# Designing a minibinder for a Thermoplasmatales TPP-binding domain protein

The target is a thiamine pyrophosphate enzyme N-terminal TPP-binding domain-containing protein from Thermoplasmatales.

Target sequence: MVSYTKKILEFLKSSGINDIFMVSGTDYASFIEEYSKGGDFPNIIVIPHEITAVSAALGYSMSSKIGVAFIHTTPGTANSIGIIMNAYSARRPLLIIAGRSPNTLKGDASRNLRIHWGQEAKDQGEMVRQWVKFEFEIRDRSQVIQTLKRAIRIAEEEPAGPVYISIPREITIDEAL

Starting minibinder: QSAVRYLYYIYYVRKLGGDADDLIDIFLRSPDPAQRDVGELAREYLGDLSLDELLELARRIDERRRQ

This is the structural model for those sequences.
Amino acid sequence: MVSYTKKILEFLKSSGINDIFMVSGTDYASFIEEYSKGGDFPNIIVIPHEITAVSAALGYSMSSKIGVAFIHTTPGTANSIGIIMNAYSARRPLLIIAGRSPNTLKGDASRNLRIHWGQEAKDQGEMVRQWVKFEFEIRDRSQVIQTLKRAIRIAEEEPAGPVYISIPREITIDEAL
Amino acid sequence: QSAVRYLYYIYYVRKLGGDADDLIDIFLRSPDPAQRDVGELAREYLGDLSLDELLELARRIDERRRQ
Repeated sequence: MVSYTKKILEFLKSSGINDIFMVSGTDYASFIEEYSKGGDFPNIIVIPHEITAVSAALGYSMSSKIGVAFIHTTPGTANSIGIIMNAYSARRPLLIIAGRSPNTLKGDASRNLRIHWGQEAKDQGEMVRQWVKFEFEIRDRSQVIQTLKRAIRIAEEEPAGPVYISIPREITIDEAL
Repeated sequence: QSAVRYLYYIYYVRKLGGDADDLIDIFLRSPDPAQRDVGELAREYLGDLSLDELLELARRIDERRRQ
């Protein structure tokens, strides 16, 4: 059995990323659980607010390669727009990974929480599309690693800049199938 | 050079409107001694010194760790 959370963490480490910044809360609990088991992973620096997490990731890009921040859904993206615009203008490589409402209506990760319905934007990626080099909405587990590979390459190609990938909850919760 | 990297995190958090005090507190409680040293450096001097001056202090932290 292969955890997608573990695959993502191992992939980021193998790409030369040593620290990632992840907002606190339940959206990424599976990442924290997998991280606590140990492995060849980036350090996860948990930060309570998106502006702080994304700003720290931009700071990472100033002394290292690509900065990586994991943020919440629509409110998290809205809170991050200013920093994303700064990365775009400063030509700094930045990977923003955002949560999104589940694609499924059944299962433990599905739309069984009222907050998912109230927070869903009409087009979540639209909020940042003008200020990122690449934006993609993950729809299936098979897309995750290949999309992250492409996103990192695009972010680092000159002129460097931010990229935005949204991943639905059923993948970030790492539901067994 | 870990301390230099960690200083960049805190500096840009403050510069870009994040909560530098939260990140400083996170670093001060870290099991990583380089993060703790940078947390103390930032608590003392962030806002008082330029980036270049802060980086020089962070480089000294990295140098001392190699001794």

All structures and binding outcomes here are computational predictions, not measurements.

## What does Y12D+L16V do?

Predicted affinity decreases sharply. In the starting design, both positions lie on binder helix 1, where Y12 rests against target G59 and M62, and L16 against target S55, L58 and I83.

The mutant cannot be placed on the target with confidence. Trading an aromatic ring for a charge while shortening the leucine probably removes useful nonpolar surface. The starting sequence remains the working design.

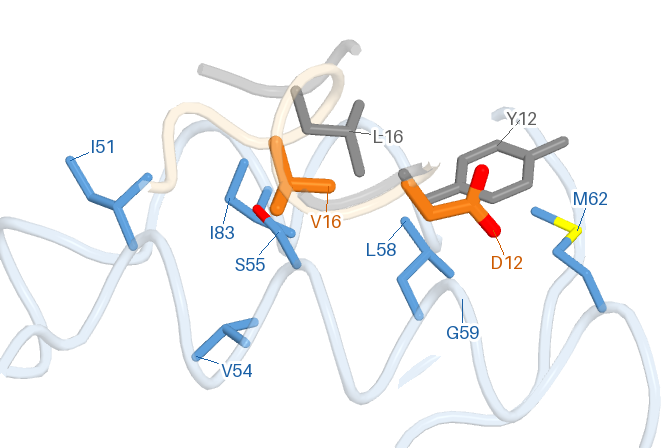
Y12D+L16V overlaid on the earlier pose near target S55, L58, G59, M62 and I83, with old side chains gray, new ones orange and target residues blue. Each close-up shows one of several predicted models, with close polar atoms joined by dashes; a bond that most other predictions lack is treated as absent in the text.

## How does Y9N+Y12F fare?

The result is a large predicted loss. Binder Y9, also on helix 1, hydrogen-bonds to target D19 and nestles against D19, F21, I45, G59 and Y60.

No reliable binding mode emerges. Phenylalanine removes only a hydroxyl, whereas asparagine gives up an entire ring, so Y9N is the likelier cause, though the pair leaves that unproven.

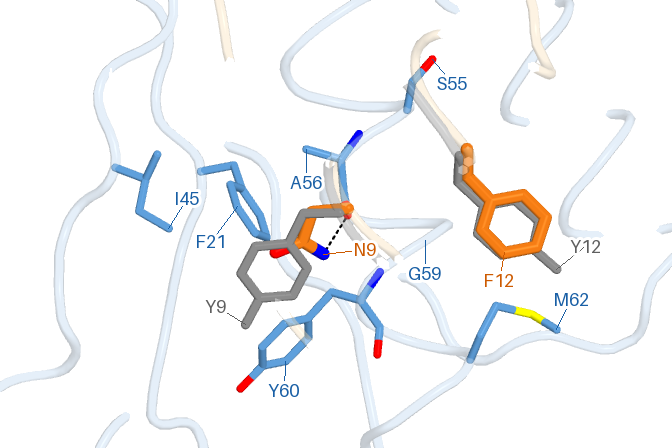
Y9N+Y12F beside target F21, I45, G59, Y60 and M62.

## What happens with Y8K+Y9H?

Computed binding goes down steeply. Binder Y8 extends the contact face of helix 1 to target M62 and S63, and the mutant's position on the target is uncertain. Lysine's charge may suit the methionine poorly, while histidine may be too small and polar to stand in for Y9.

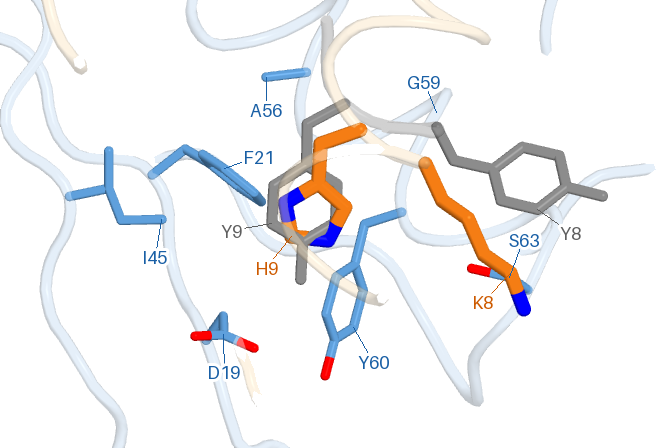
Y8K+Y9H with target D19, F21, I45, Y60 and S63.

## What comes of Y8L+Y12W?

This pair is expected to reduce affinity greatly. Both original tyrosines lean on target M62, and although their replacements are hydrophobic, no convincing complex is predicted. Shape may therefore matter here, since leucine lacks a flat ring and tryptophan needs more room.

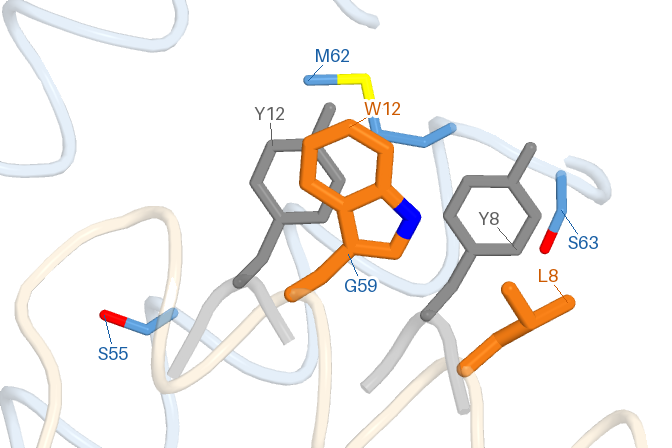
Y8L+Y12W near target S55, G59, M62 and S63.

## How does Y8R+L16N compare?

It is computed to be strongly unfavorable. A charged arginine replaces the ring beside target M62, and a polar asparagine replaces the leucine beside target L58 and I83. The new contacts cannot be read reliably, but shedding water from these groups to meet nonpolar side chains would probably be costly.

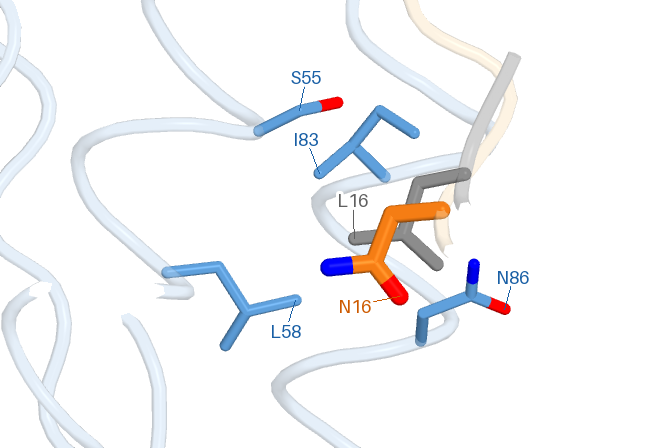
L16N among target S55, L58, I83 and N86.

## What is the effect of R5Q+F27I?

Predicted affinity falls far below that of the working design. Binder R5, on helix 1, forms a salt bridge with target D19, while F27, on helix 2, only grazes target I45.

The mutant has no dependable docked structure. Neutral glutamine cannot form the salt bridge, which is a plausible explanation, although F27I could also disturb the binder's own packing.

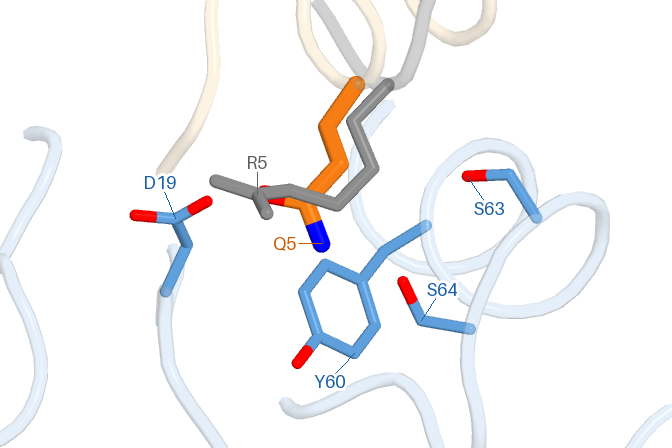
R5Q superimposed on the earlier pose, near target D19, Y60, S63 and S64.

## Where does V13L+L16Y lead?

It leads to a large predicted loss. Binder V13, on helix 1, fits against T52, S55 and A56 on a target helix, with binder L16 a turn away. Both mutations add bulk, and the binder's placement becomes unclear. The larger side chains may hold the helices apart.

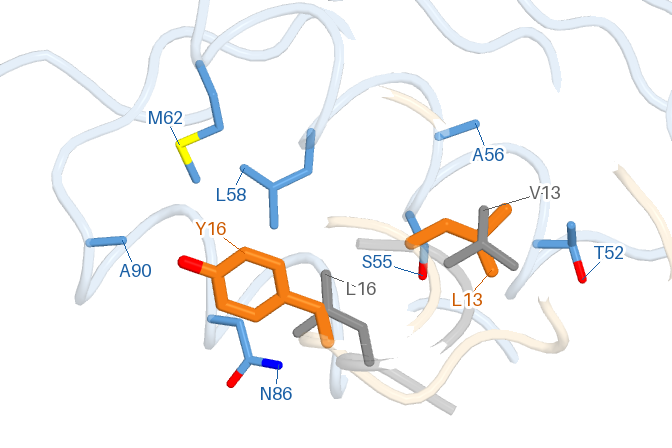
V13L+L16Y facing target T52, S55, A56, L58 and N86.

## What does Y9L+L16V change?

Computed binding goes down. Binder L9 reaches target F21, A56, G59 and Y60 but gives up tyrosine's contacts with I45 and D19, including the hydrogen bond. The shorter V16 keeps target I83 and loses S55 and L58.

Elsewhere, binder Y6 gains hydrogen bonds to target D19 and N43, while R5 loses its salt bridge and V13 leaves target T52. The new bonds apparently do not make up the difference.

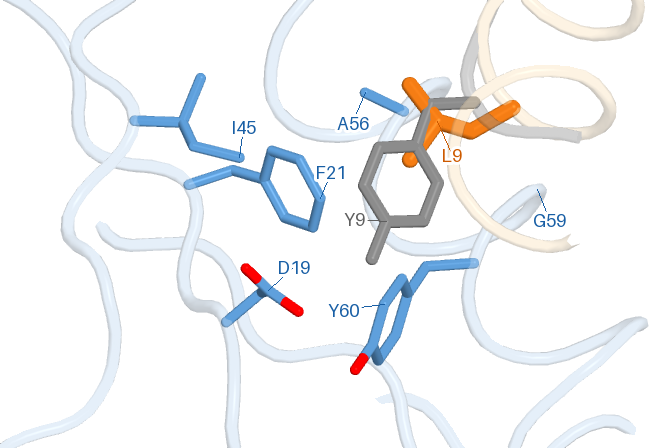
Y9L surrounded by target D19, F21, I45, A56, G59 and Y60.

## How does L7I+D22E turn out?

Predicted affinity increases. On binder helix 2, D22 only brushes P48 and H49 in a target loop. Glutamate carries the same charge one methylene farther, and E22 settles against P48 and hydrogen-bonds to target H49 and T52.

That reach probably explains the gain. Position 7 on helix 1 has no consistent target contact before or after, though an indirect effect remains possible. Both mutations enter the working design.

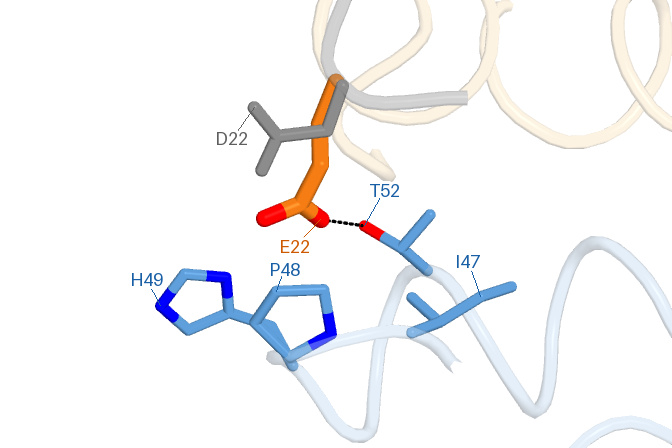
D22E next to target I47, P48, H49 and T52.

## What follows from D19Y+E22Y?

The pair is computed to be unfavorable. In the binder loop after helix 1, Y19 preserves the backbone hydrogen bond to target T52 and adds packing against H49. Y22 still touches target P48 but lacks glutamate's hydrogen bonds to H49 and T52, and binder F27 loses packing against target I45.

This suggests that well-placed polar bonds are worth more here than extra aromatic surface. Neither mutation is kept.

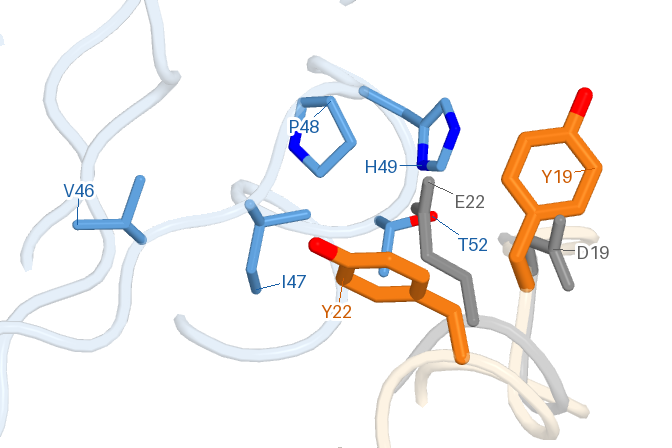
D19Y+E22Y alongside target P48, H49 and T52.

## What does Y8I+V13T do?

Predicted affinity decreases steeply. Binder I8 retains target S63 but loses M62, and T13 retains target S55 but loses T52 and A56. Binder L16 also slips away from target S55 and N86.

Threonine is close to valine in size, so its hydroxyl may be a poor match for this snug spot. Losing the Y8 ring could matter just as much.

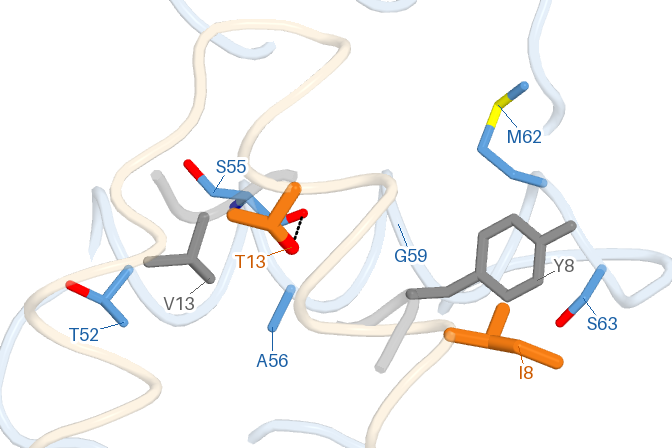
Y8I+V13T against target T52, S55, A56, M62 and S63.

## What happens with L16M+R66A?

This mutant brings a predicted gain. In the working design, L16 touches target S55, L58 and N86, and M16 keeps these while also reaching I83. Along the same helix, binder Y8 picks up target G59 and Y9 picks up target A56.

Methionine's long, flexible, nonpolar chain may fit this patch better than the branched, polar or aromatic alternatives. Position 66 on helix 4 makes no lasting target contact in either form, but its contribution is not tested separately. Both mutations are carried forward.

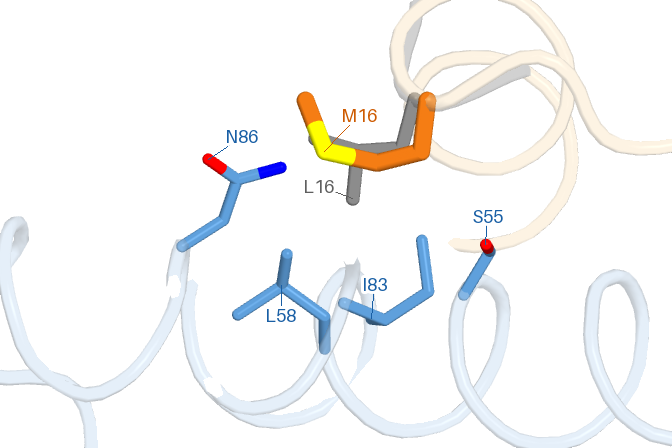
L16M among target S55, L58, I83 and N86.

## How does Y9L+Y12H fare?

It is expected to reduce affinity substantially. Binder L9 lies against target F21, G59 and Y60, without tyrosine's hold on D19, I45 and A56. H12 meets target G59 and M62 as Y12 does, though with a smaller, more polar ring.

Binder Y6 again hydrogen-bonds to target D19 and N43, but Y8, V13 and M16 lose target G59, T52 and I83, respectively. The fit seems to loosen all along helix 1, and the working design keeps its tyrosines.

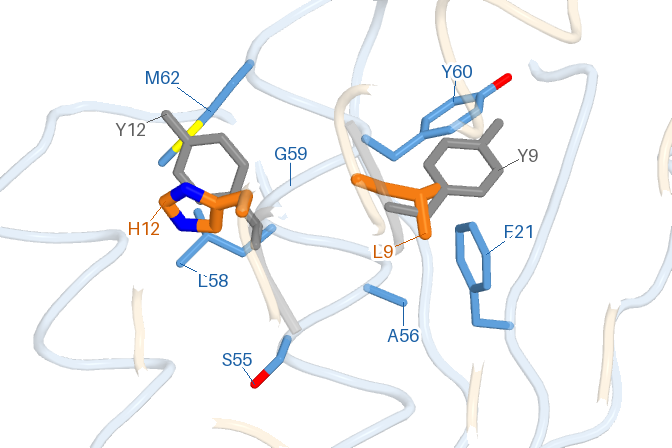
Y9L+Y12H with target F21, G59, Y60 and M62.

## What comes of G17K+L23I?

Computed binding goes down. In the binder loop, G17 scarcely reaches target I51, whereas K17 lies against it and hydrogen-bonds to T52. On helix 2, position 23 makes only glancing contact either way.

Meanwhile, binder D19 loses its backbone hydrogen bond to target T52, and Y8 loses target G59. Glycine may allow a loop shape that lysine strains, or isoleucine may shift helix 2. The pair is set aside.

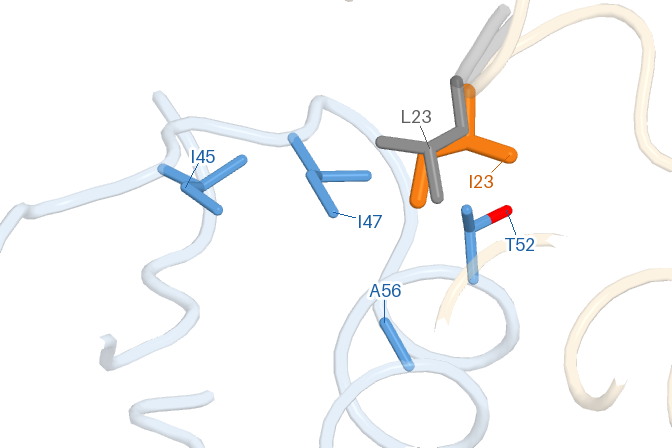
L23I near target I45, I47, T52 and A56.

## How does V13A+L57A compare?

The outcome is a predicted loss. Where binder V13 covers target T52, S55 and A56, alanine merely skims S55. Binder M16 also loses target S55 and I83, although E22 gains packing against H49.

Alanine is probably too small to fill the space. Binder position 57 on helix 4 has no stable target contact, but trimming it could weaken the fold. The working design is unchanged.

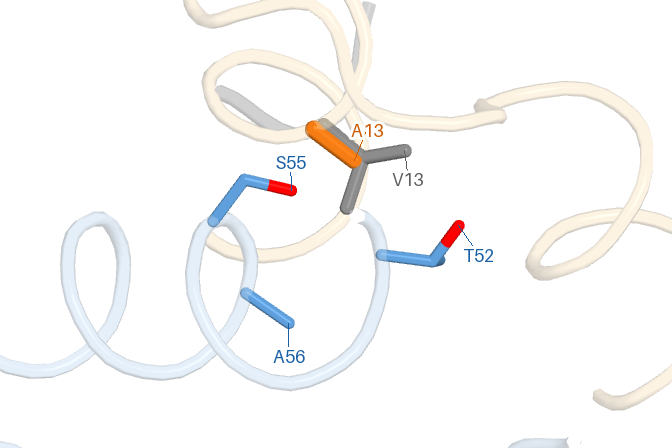
V13A opposite target T52, S55 and A56.

## The final design: L7I+L16M+D22E+R66A

The best design combines L7I+D22E with L16M+R66A. It shows a large predicted gain in affinity over the start, and its interface is modelled with confidence.

Final sequence: QSAVRYIYYIYYVRKMGGDADELIDIFLRSPDPAQRDVGELAREYLGDLSLDELLELARRIDERRAQ

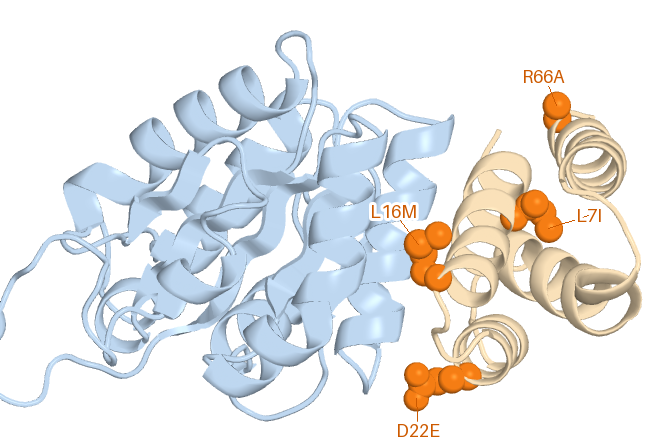
The final complex, with the target pale blue, the binder pale orange and the L7I, L16M, D22E and R66A side chains as orange spheres.

## What this target wants from a binder

The predictions favor a closely fitted, tyrosine-rich helix 1. Binder Y9 spans the target's F21, I45, A56 and Y60 and hydrogen-bonds to target D19, which also pairs with the positive charge of binder R5. Y8 and Y12 cover target G59 and M62. Position 13 appears to need a compact nonpolar side chain like valine, while position 16 does best with a flexible methionine reaching target L58, I83 and N86.

Beyond that helix, the models favor a loop that keeps binder D19's backbone bonded to target T52, a glutamate at 22 to reach target H49 and T52, and nonpolar I26 against target I47.

Because the mutations come in pairs, rules for single positions remain inferences. The predictions argue against replacing the interface tyrosines, removing the charge at 5, resizing 13, shortening 16, or making either of those last two polar. They also disfavor new loop contacts that come at the expense of existing hydrogen bonds.